Target, carboxymuconolactone decarboxylase-like domain-containing protein: MNKINPFMFLKQEAPEVSDAFNNLLSAIGTKGTLDDKTRQLIFIGIKSSQGDIPAVIGHVPMAKQAGATREEIRDTIIMTLAISGTQGVSSCLVPAMECFDNLS

Starting antibody Fv, numbered sequentially along each chain: VH: EVQLVQSGAEVKKPGESLKISCKGSGYFSWWDIMAWVRQMPGKGLEWMGMIILSSSRARYSPSFQGQVTISADKSITTAYLQWSSLKASDTAMYYCARTGGGDPWPLEYWGQGTLVTVSS VL: DIVMTQTPLSSPVTLGQPASISCRSSQSVELYKGIILLSWLQQRPGQPPRLLIYKVSDRDSGVPDRFSGSGAGTDFTLKISRVEAEDVGVYYCMQDYYMRATFGGGTKVEIK

Predicted complex (target, then binder):
């Protein structure tokens, strides 16, 4: 099936909104207080709590490249048990650790 | 539609510096990767390296480590490929490519290419 | 580095006949079960590469259904069910495992 990129569609349907959103993302990205490792672990924590396996495994390589250890990624996902129920562990822990173990 | 627009063709002499660009348009994802790919005349594709736009962190193929510099200006969604001293063997077509924001991330969008000719 | 080995180097095909291109990776390119970072690119003469297939078998937007991908483990195949004149070009398999893409050597498809 051919896919439609939803953010390209947003650009087509509401270009002013798309442009404002891109400006917001750029401003967030240039705010310089968190290092890359911390940003990647935060992203993995949030997306794992949502059960978003593709987003989590897409970011495990980025986290590793930024210096995150296997244990740091593991514990980031485990921490979501205390916050947002079991979804992060039940959906994402195994995929994330398998992805990490398959790198290099 | 996401478009990657590269800077124009370059004719240079050995020893000269060069910086070519790839500007993305459309939406911008904070974790998008911009990659550079070389195609020597009549040859296949070679991955040179990439940059994560949000962090400006570059990663290089071993063959290109120390040979080029990859950088970005995330405020204008532009990646750069730079040589401090060109060689005749740098004559090639150079493509940029970008992830499409899908999960996981193929290099979905490709620029039109920048032809670099280095001759004495 | 993950080496991508592509065969054949050249595939002359009669118009309307099928073509099949093979790609073998030196190691697994699977991030997780069912998520395999294997893509196929088309480069028409004088043009930049274009994504055809990603995740082994998913067609990119606007890619005709005569193009299909398959494979598992380390062995992957691109098929063109009925080659048309516009399909002339060089086809590359690509993996992007661990954010370092590597390409097959390319297969030239041409009408004989």
């Amino acid at each position: 099936m051919n896919k439609i990129n939803p953010f390209m569609f947003l650009k087509q349907e509401a270009p002013e909104v798309s442009d404002a959103f891109n400006n917001l993302l750029s401003a967030i990205g240039t705010k310089g207080t968190l290092d890359d490792k911390t940003r990647q672990l935060i992203f993995i924590g949030i997306k794992s709590s949502q059960g978003d396996i593709p987003a989590v495994i897409g970011h495990v390589p980025m986290a590793k490249q930024a210096g995150a250890t296997r244990e740091e990624i593991r514990d980031t996902i485990i921490m979501t048990l205390a916050i947002s129920g079991t979804q992060g562990v039940s959906s994402c822990l195994v995929p994330a650790m398998e992805c990490f173990d398959n790198l290099s | 539609e996401v478009q990657l627009v590269q800077s124009g063709a370059e004719v240079k002499k050995p020893g000269e510096s060069l910086k070519i660009s790839c500007k993305g348009s459309g939406y911008f994802s904070w974790w998008d990767i911009m990659a550079w790919v070389r195609q020597m005349p009549g040859k296949g594709l070679e991955w040179m390296g990439m940059i994560i736009l949000s962090s400006s962190r570059a990663r290089y193929s071993p063959s290109f480590q120390g040979q080029v510099t990859i950088s970005a200006d995330k405020s204008i969604t532009t990646a750069y490929l730079q040589w401090s001293s060109l060689k005749a063997s740098d004559t090639a077509m150079y493509y940029c490519a970008r992830t499409g924001g899908g999960d996981p991330w193929p290099l979905e969008y490709w620029g039109q290419g920048t032809l670099v000719t280095v001759s004495s | 580095d993950i080496v991508m080995t592509q065969t054949p180097l050249s595939s002359p095909v009669t118009l309307g006949q099928p073509a099949s291109i093979s790609c073998r990776s030196s190691q697994s390119v699977e991030l997780y079960k069912g998520i395999i970072l294997l893509s196929w690119l088309q480069q028409r003469p004088g043009q930049p590469p274009r994504l055809l297939i990603y995740k082994v078998s998913d067609r990119d937007s606007g890619v005709p259904d005569r193009f299909s991908g398959s494979g598992a483990g380390t062995d992957f195949t691109l098929k063109i069910s009925r080659v048309e004149a516009e399909d002339v070009g060089v086809y590359y398999c690509m993996q992007d495992y661990y954010m370092r893409a590597t390409f097959g050597g390319g297969t030239k498809v041409e009408i004989k």

All structures and binding effects described here were computed; none was measured experimentally.

## Step 1: Light-chain Ile35

The first substitution was light-chain p.Ile35Tyr, in CDR-L1. The starting antibody could not be placed reliably on the target, so the isoleucine's contacts were unknown.

Predicted binding was stronger, and this variant became the reference, the design on which further substitutions were built and judged. Tyr35 lay against target Ile57. Its broad ring probably gave the loop a hydrophobic foothold.

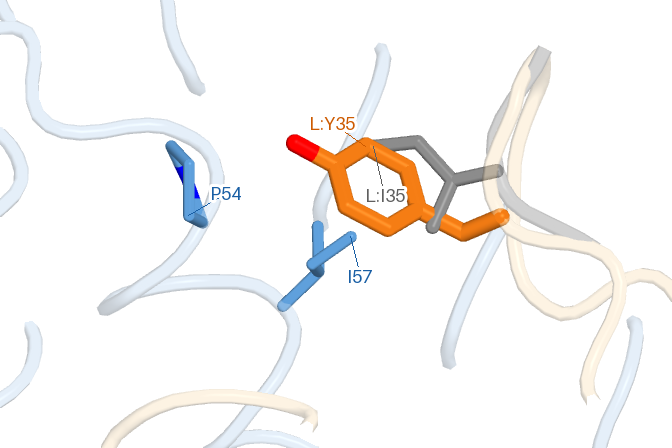
Light-chain p.Ile35Tyr, with the old side chain in gray, the new one in orange, and target Pro54 and Ile57 in blue. Only one of the repeated predictions is pictured each time, with dashes for its possible hydrogen bonds; a bond that most other predictions lack is treated as absent in the text.

## Step 2: Heavy-chain Asp103, light-chain Leu31

Heavy-chain p.Asp103Val (CDR-H3) came with light-chain p.Leu31Val (CDR-L1). Asp103 had hydrogen-bonded to the backbone of target Ala55, near the similarly charged target Asp52. Leu31 had touched target Cys99, with a backbone hydrogen bond to target Asn102.

Predicted affinity hardly moved, and the reference stayed. Val103 met target Gly58, His59 and Met62, while Val31 touched target Ile57 but lacked the bond to Asn102. Relief from charge repulsion may have been offset by the lost hydrogen bonds.

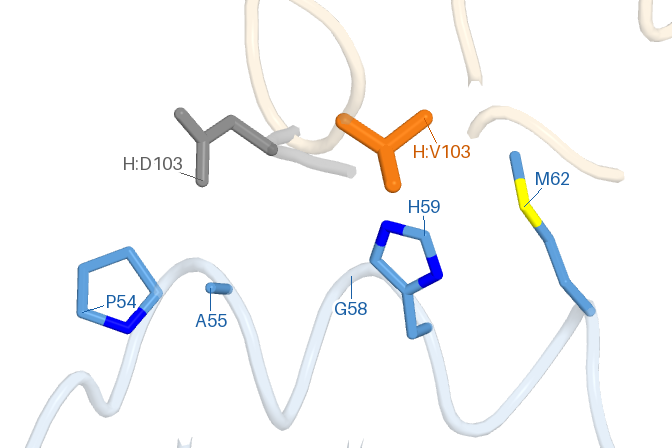
Heavy-chain p.Asp103Val with target Pro54, Ala55, Gly58, His59 and Met62.

## Step 3: Light-chain Tyr97

Light-chain p.Tyr97Ser removed a CDR-L3 ring that had only grazed target Pro61.

Predicted affinity fell, so tyrosine was retained. Serine found no lasting contact, and others disappeared, including the backbone hydrogen bond from light-chain Glu30 to target Asn102. The ring may have helped position the antibody despite its own slight contact.

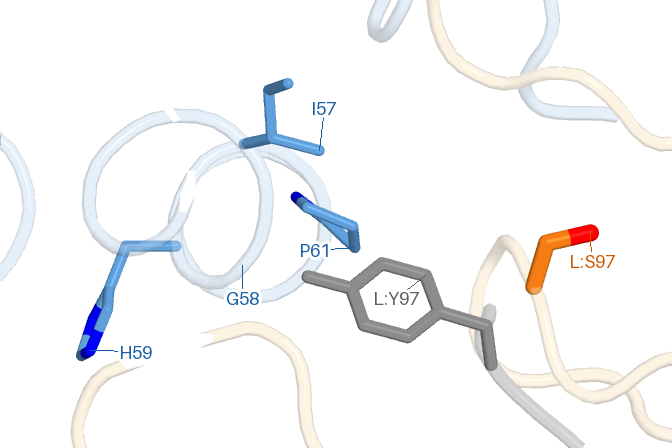
Light-chain p.Tyr97Ser with target Ile57, Gly58, His59 and Pro61.

## Step 4: Heavy-chain Pro104

In CDR-H3, heavy-chain p.Pro104Glu replaced a proline resting on target Pro54.

By the model, this variant was less likely to bind, and it was dropped. No dependable binding arrangement emerged. Proline restricts backbone motion, so glutamate may have loosened the loop while also bringing charge to a nonpolar patch.

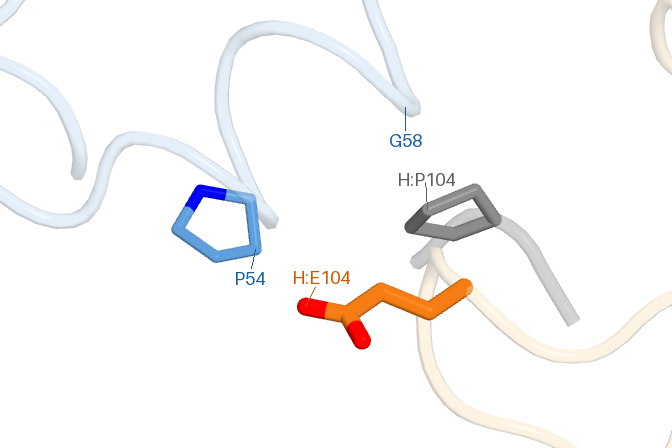
Heavy-chain p.Pro104Glu with target Pro54 and Gly58.

## Step 5: Heavy-chain Asp103 and Tyr109

Heavy-chain p.Asp103Thr and p.Tyr109Trp both altered CDR-H3. Asp103 had its hydrogen bond to target Ala55, and Tyr109 had brushed target Met8.

Predicted binding was essentially unchanged, and neither was kept. Thr103 skimmed target Pro54 and Gly58, while Trp109 made no consistent contact. As in step 2, the aspartate seemed replaceable, perhaps because its hydrogen bond and charge repulsion roughly cancelled.

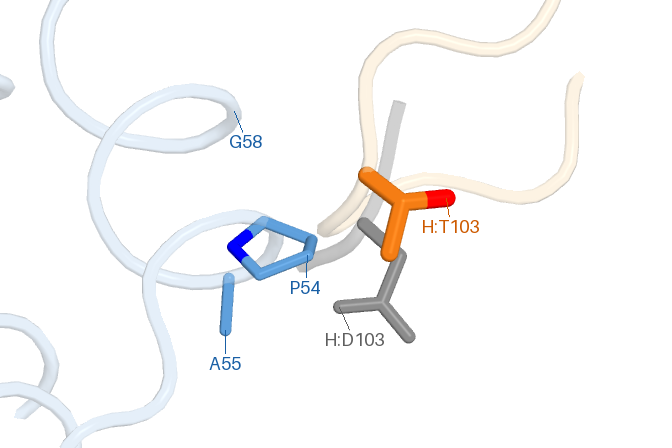
Heavy-chain p.Asp103Thr with target Pro54, Ala55 and Gly58.

## Step 6: Light-chain Tyr97 and Met99

CDR-L3 received light-chain p.Tyr97Phe and p.Met99Leu. Tyr97 had just reached target Pro61, and Met99 had lain against target Pro61, Met62 and Gln65.

Predicted affinity rose, and both entered the reference. Leu99 kept the methionine's partners, whereas Phe97 settled against target Asn102 and Leu103. Losing the hydroxyl plausibly suited the ring to that leucine, although neither substitution was tested alone.

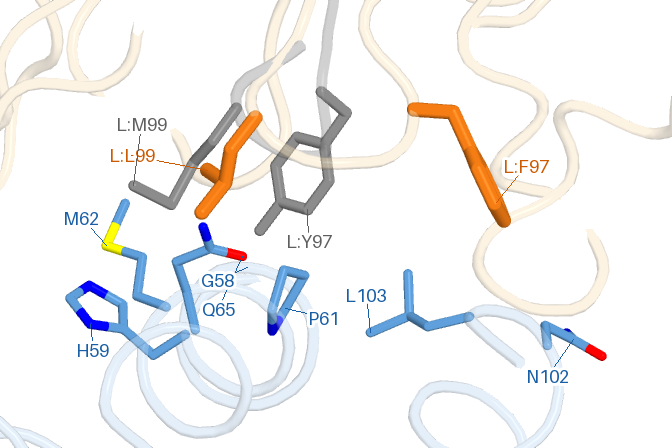
Light-chain p.Tyr97Phe and p.Met99Leu with target Pro61, Met62, Gln65, Asn102 and Leu103.

## Step 7: Heavy-chain Ser29 and Gly101

Heavy-chain p.Ser29Leu (CDR-H1) and p.Gly101Glu (CDR-H3) enlarged two residues that had lacked stable target contacts.

The pair gave stronger predicted binding and was carried forward. Leu29 reached target Phe7, and Glu101 lay along target Pro6 and Phe7. Heavy-chain Tyr27 gained a hydrogen bond to target Asn5, as did the heavy-chain Gly26 backbone to target Asn22. Together, the longer side chains apparently filled space beside the target's N-terminal segment.

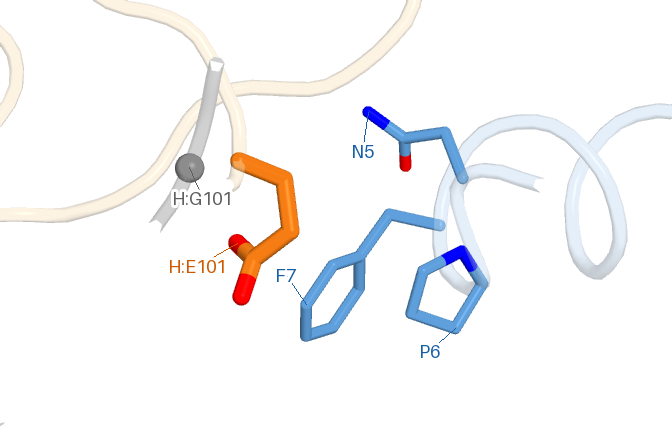
Heavy-chain p.Gly101Glu with target Asn5, Pro6 and Phe7.

## Step 8: Light-chain Leu31, Tyr32 and Arg59

Light-chain p.Leu31Tyr and p.Tyr32Ser (CDR-L1) accompanied p.Arg59Ser (CDR-L2). In the reference, Leu31 nestled among target Ile57, Pro61, Cys99 and Leu103. Tyr32 covered target Ile57, Pro95 and Glu98, and Arg59 grazed target Met1 and Lys3.

Predicted binding weakened, and the set was discarded. Tyr31 made backbone hydrogen bonds to target Cys99 and Asn102 but lost the leucine's packing. Ser32 kept target Pro95 and hydrogen-bonded to target Glu98, while Ser59 had no steady partner. The added polar bonds probably could not repay the hydrophobic contact lost around target Ile57.

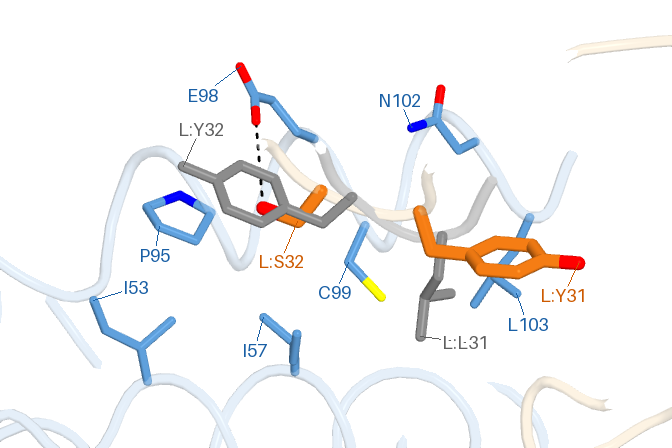
Light-chain p.Leu31Tyr and p.Tyr32Ser with target Ile57, Pro95, Glu98, Cys99, Asn102 and Leu103.

## Step 9: Heavy-chain Trp105, light-chain Phe97

Heavy-chain p.Trp105Leu (CDR-H3) was paired with light-chain p.Phe97Leu (CDR-L3). The tryptophan had covered target Gly58 and His59, and the phenylalanine target Asn102 and Leu103.

Predicted affinity fell sharply, leaving the reference in place. Neither leucine held a contact, and light-chain Leu31 lost its hydrogen bond to target Asn102. Leucine may have lacked the reach and flat face of an aromatic ring, though the loss could not be apportioned between the sites.

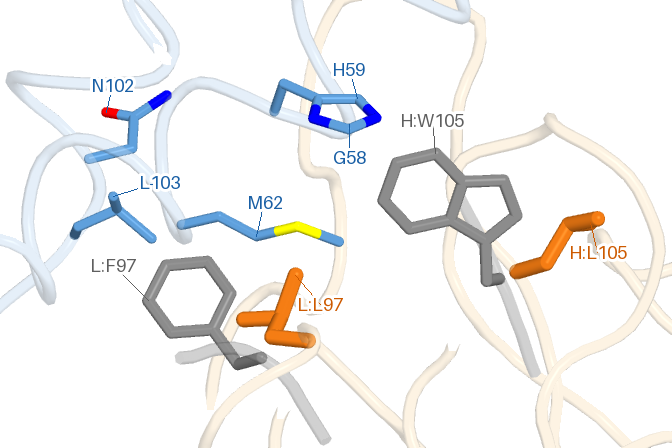
Heavy-chain p.Trp105Leu and light-chain p.Phe97Leu with target Gly58, His59, Met62, Asn102 and Leu103.

## Step 10: Heavy-chain Ile52 and Ser54, light-chain Leu31

Heavy-chain p.Ile52Leu and p.Ser54Trp (CDR-H2) joined light-chain p.Leu31Trp. Ile52 had touched target Met62, the Ser54 backbone had hydrogen-bonded to target Arg39, and Leu31 had occupied the patch around target Cys99.

The model made this design less likely to bind, and it was set aside. Leu52 kept target Met62, Trp54 traded the hydrogen bond for contact with target Gly29, and light-chain Trp31 disengaged. That last ring may have been too bulky for the leucine's site, but the heavy-chain substitutions could also have contributed.

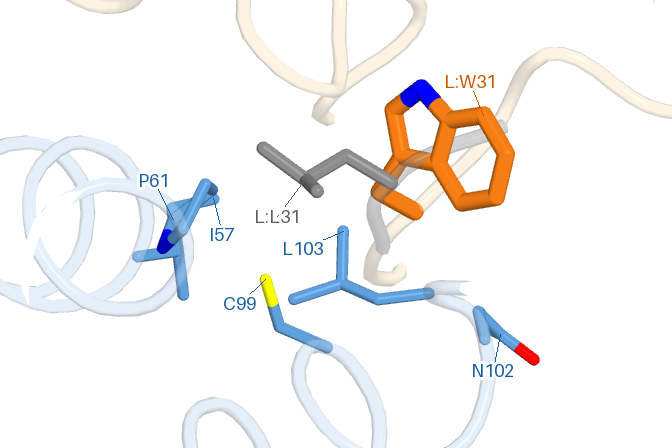
Light-chain p.Leu31Trp with target Ile57, Pro61, Cys99, Asn102 and Leu103.

## Step 11: Light-chain Leu31

Light-chain p.Leu31Phe was made alone, replacing the leucine that touched target Ile57, Pro61, Cys99 and Leu103.

Predicted binding was weaker, so leucine stayed. Phe31 retained only target Ile57 and lost the backbone bond to target Asn102. Valine, tyrosine and tryptophan had also failed to reproduce the leucine's packing, suggesting that shape mattered here beyond hydrophobicity.

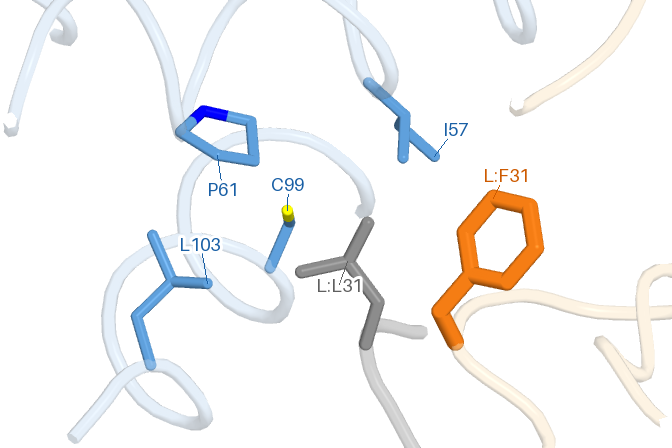
Light-chain p.Leu31Phe with target Ile57, Pro61, Cys99 and Leu103.

## Step 12: Heavy-chain Gly26, light-chain Tyr32

This step combined heavy-chain p.Gly26Leu (CDR-H1) with light-chain p.Tyr32Leu. The glycine backbone had hydrogen-bonded to target Asn22, and the tyrosine had spanned target Ile57, Pro95 and Glu98.

Predicted binding was much weaker, and both were rejected. Leu26 touched target Met8 and Lys11 but lost the hydrogen bond, and heavy-chain Tyr27 shifted its packing from target Asn5 and Met8 to Asn22. Leu32 no longer reached target Glu98. Glycine permits unusual backbone angles, so replacing it may have rearranged CDR-H1, compounding any cost of losing the tyrosine.

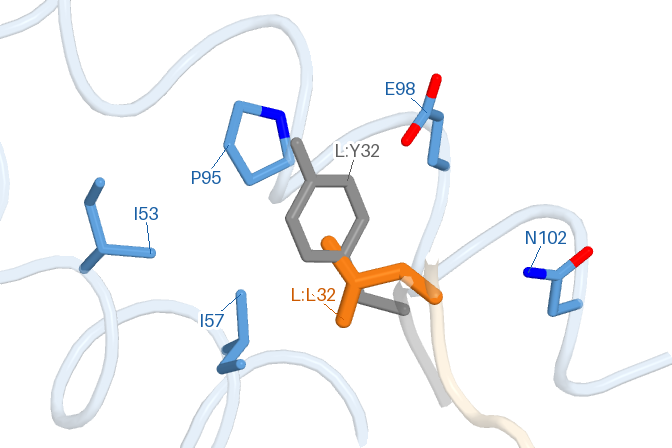
Light-chain p.Tyr32Leu with target Ile53, Ile57, Pro95, Glu98 and Asn102.

## Step 13: Heavy-chain Arg59

Heavy-chain p.Arg59His changed a CDR-H2 residue in glancing contact with target Gln65.

Predicted affinity stayed about level, and arginine remained. The histidine sat more fully against Gln65, but the salt bridge between heavy-chain Arg57 and target Asp36 disappeared. Gain and loss may have balanced.

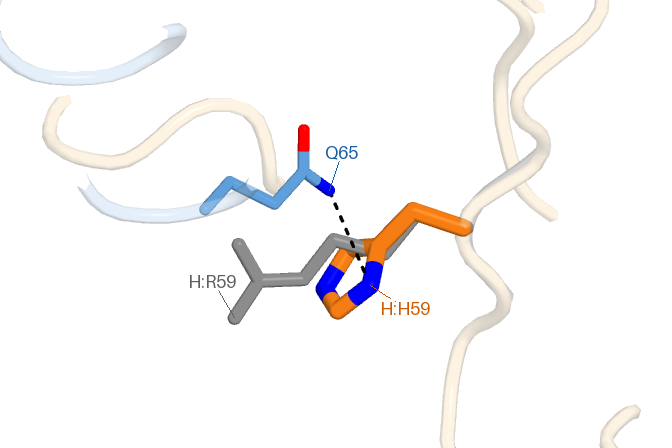
Heavy-chain p.Arg59His with target Gln65.

## Step 14: Heavy-chain Phe28 and Trp30

Heavy-chain p.Phe28Ser and p.Trp30Asp made CDR-H1 more polar. Phe28 had engaged target Asn22 through packing and a backbone hydrogen bond, and Trp30 had leaned on target Ile28.

Predicted affinity fell, and the reference was unchanged. Ser28 only brushed target Asn22 and Leu25. Asp30 formed a salt bridge with target Arg39, and others appeared at target Lys3. Because charged groups must shed water to pair, these bridges may have been worth less than the aromatic packing.

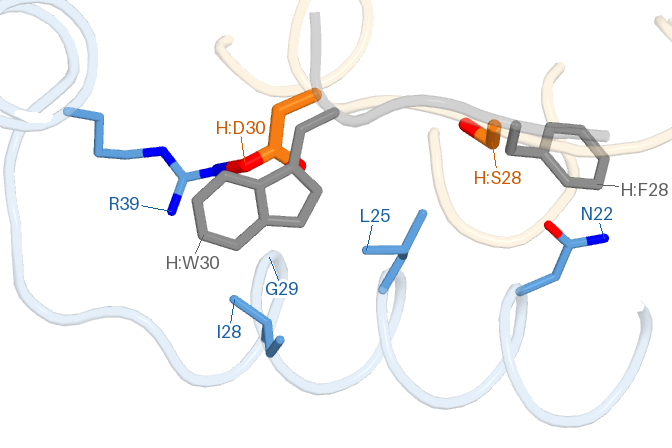
Heavy-chain p.Phe28Ser and p.Trp30Asp with target Asn22, Leu25, Ile28, Gly29 and Arg39.

## Step 15: Heavy-chain Ala58, light-chain Leu37 and Tyr98

Heavy-chain p.Ala58Thr (CDR-H2) came with light-chain p.Leu37Met (CDR-L1) and p.Tyr98Asp (CDR-L3). Only the tyrosine had made steady contacts, with target Pro61, Lys64 and Leu103.

The combination was more likely to bind, by the model, and became the reference. The Thr58 backbone hydrogen-bonded to target Gln65, Met37 remained out of contact, and Asp98 kept only target Leu103. Heavy-chain Trp31 gained packing against target Arg39 and Gln40, and heavy-chain Pro104 against target Ile57. The antibody may have seated better overall, but the contacts did not reveal which substitution was responsible.

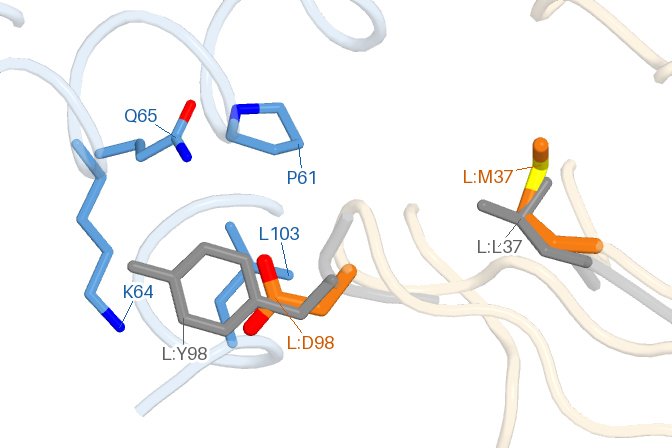
Light-chain p.Tyr98Asp and p.Leu37Met with target Pro61, Lys64, Gln65 and Leu103.

## Step 16: Heavy-chain Trp105

Heavy-chain p.Trp105Phe shrank the ring lying over target Gly58 and His59.

Predicted binding was similar, and tryptophan was retained. Phe105 preserved both contacts and added target Met62. Since leucine had lost contact here, an aromatic face seemed to matter more than ring size.

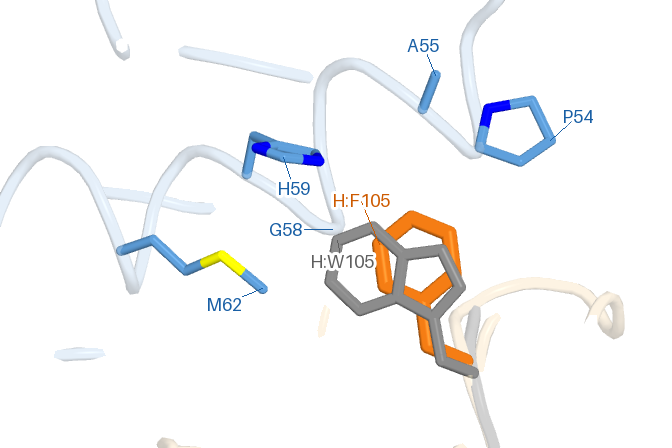
Heavy-chain p.Trp105Phe with target Pro54, Ala55, Gly58, His59 and Met62.

## The resulting design

The best design came from step 15. It carried heavy-chain p.Ser29Leu, p.Ala58Thr and p.Gly101Glu, with light-chain p.Ile35Tyr, p.Leu37Met, p.Tyr97Phe, p.Tyr98Asp and p.Met99Leu. Predicted binding was far stronger than at the start, although confidence in the modelled interface was only moderate.

Its sequence: VH: EVQLVQSGAEVKKPGESLKISCKGSGYFLWWDIMAWVRQMPGKGLEWMGMIILSSSRTRYSPSFQGQVTISADKSITTAYLQWSSLKASDTAMYYCARTGEGDPWPLEYWGQGTLVTVSS VL: DIVMTQTPLSSPVTLGQPASISCRSSQSVELYKGYIMLSWLQQRPGQPPRLLIYKVSDRDSGVPDRFSGSGAGTDFTLKISRVEAEDVGVYYCMQDFDLRATFGGGTKVEIK

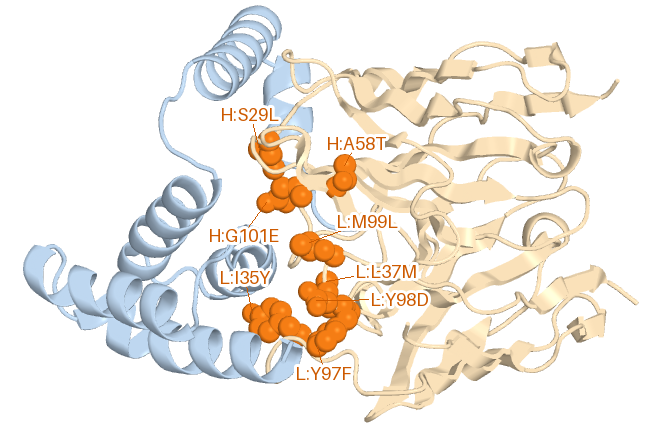
The whole complex, with the target in pale blue, the antibody in pale orange and the substituted side chains as orange spheres.

On the light chain, the predictions favored close hydrophobic packing around target Ile57 and the helix from Pro95 to Leu103. This meant tyrosine at light-chain position 35, leucine at 31, and probably aromatic rings at 32 and 97.

On the heavy chain, they favored proline at 104 and tryptophan or phenylalanine at 105, against target Ile57 to His59. Evidence from combined substitutions also supported heavy-chain Gly26, aromatic residues at 28 and 30, and Leu29 with Glu101 beside target Phe7. Heavy-chain positions 59, 103 and 109 tolerated the replacements tried.

The predictions argued against aromatic bulk at light-chain position 31, glutamate at heavy-chain position 104, and giving up well-seated hydrophobic side chains merely to gain hydrogen bonds or salt bridges.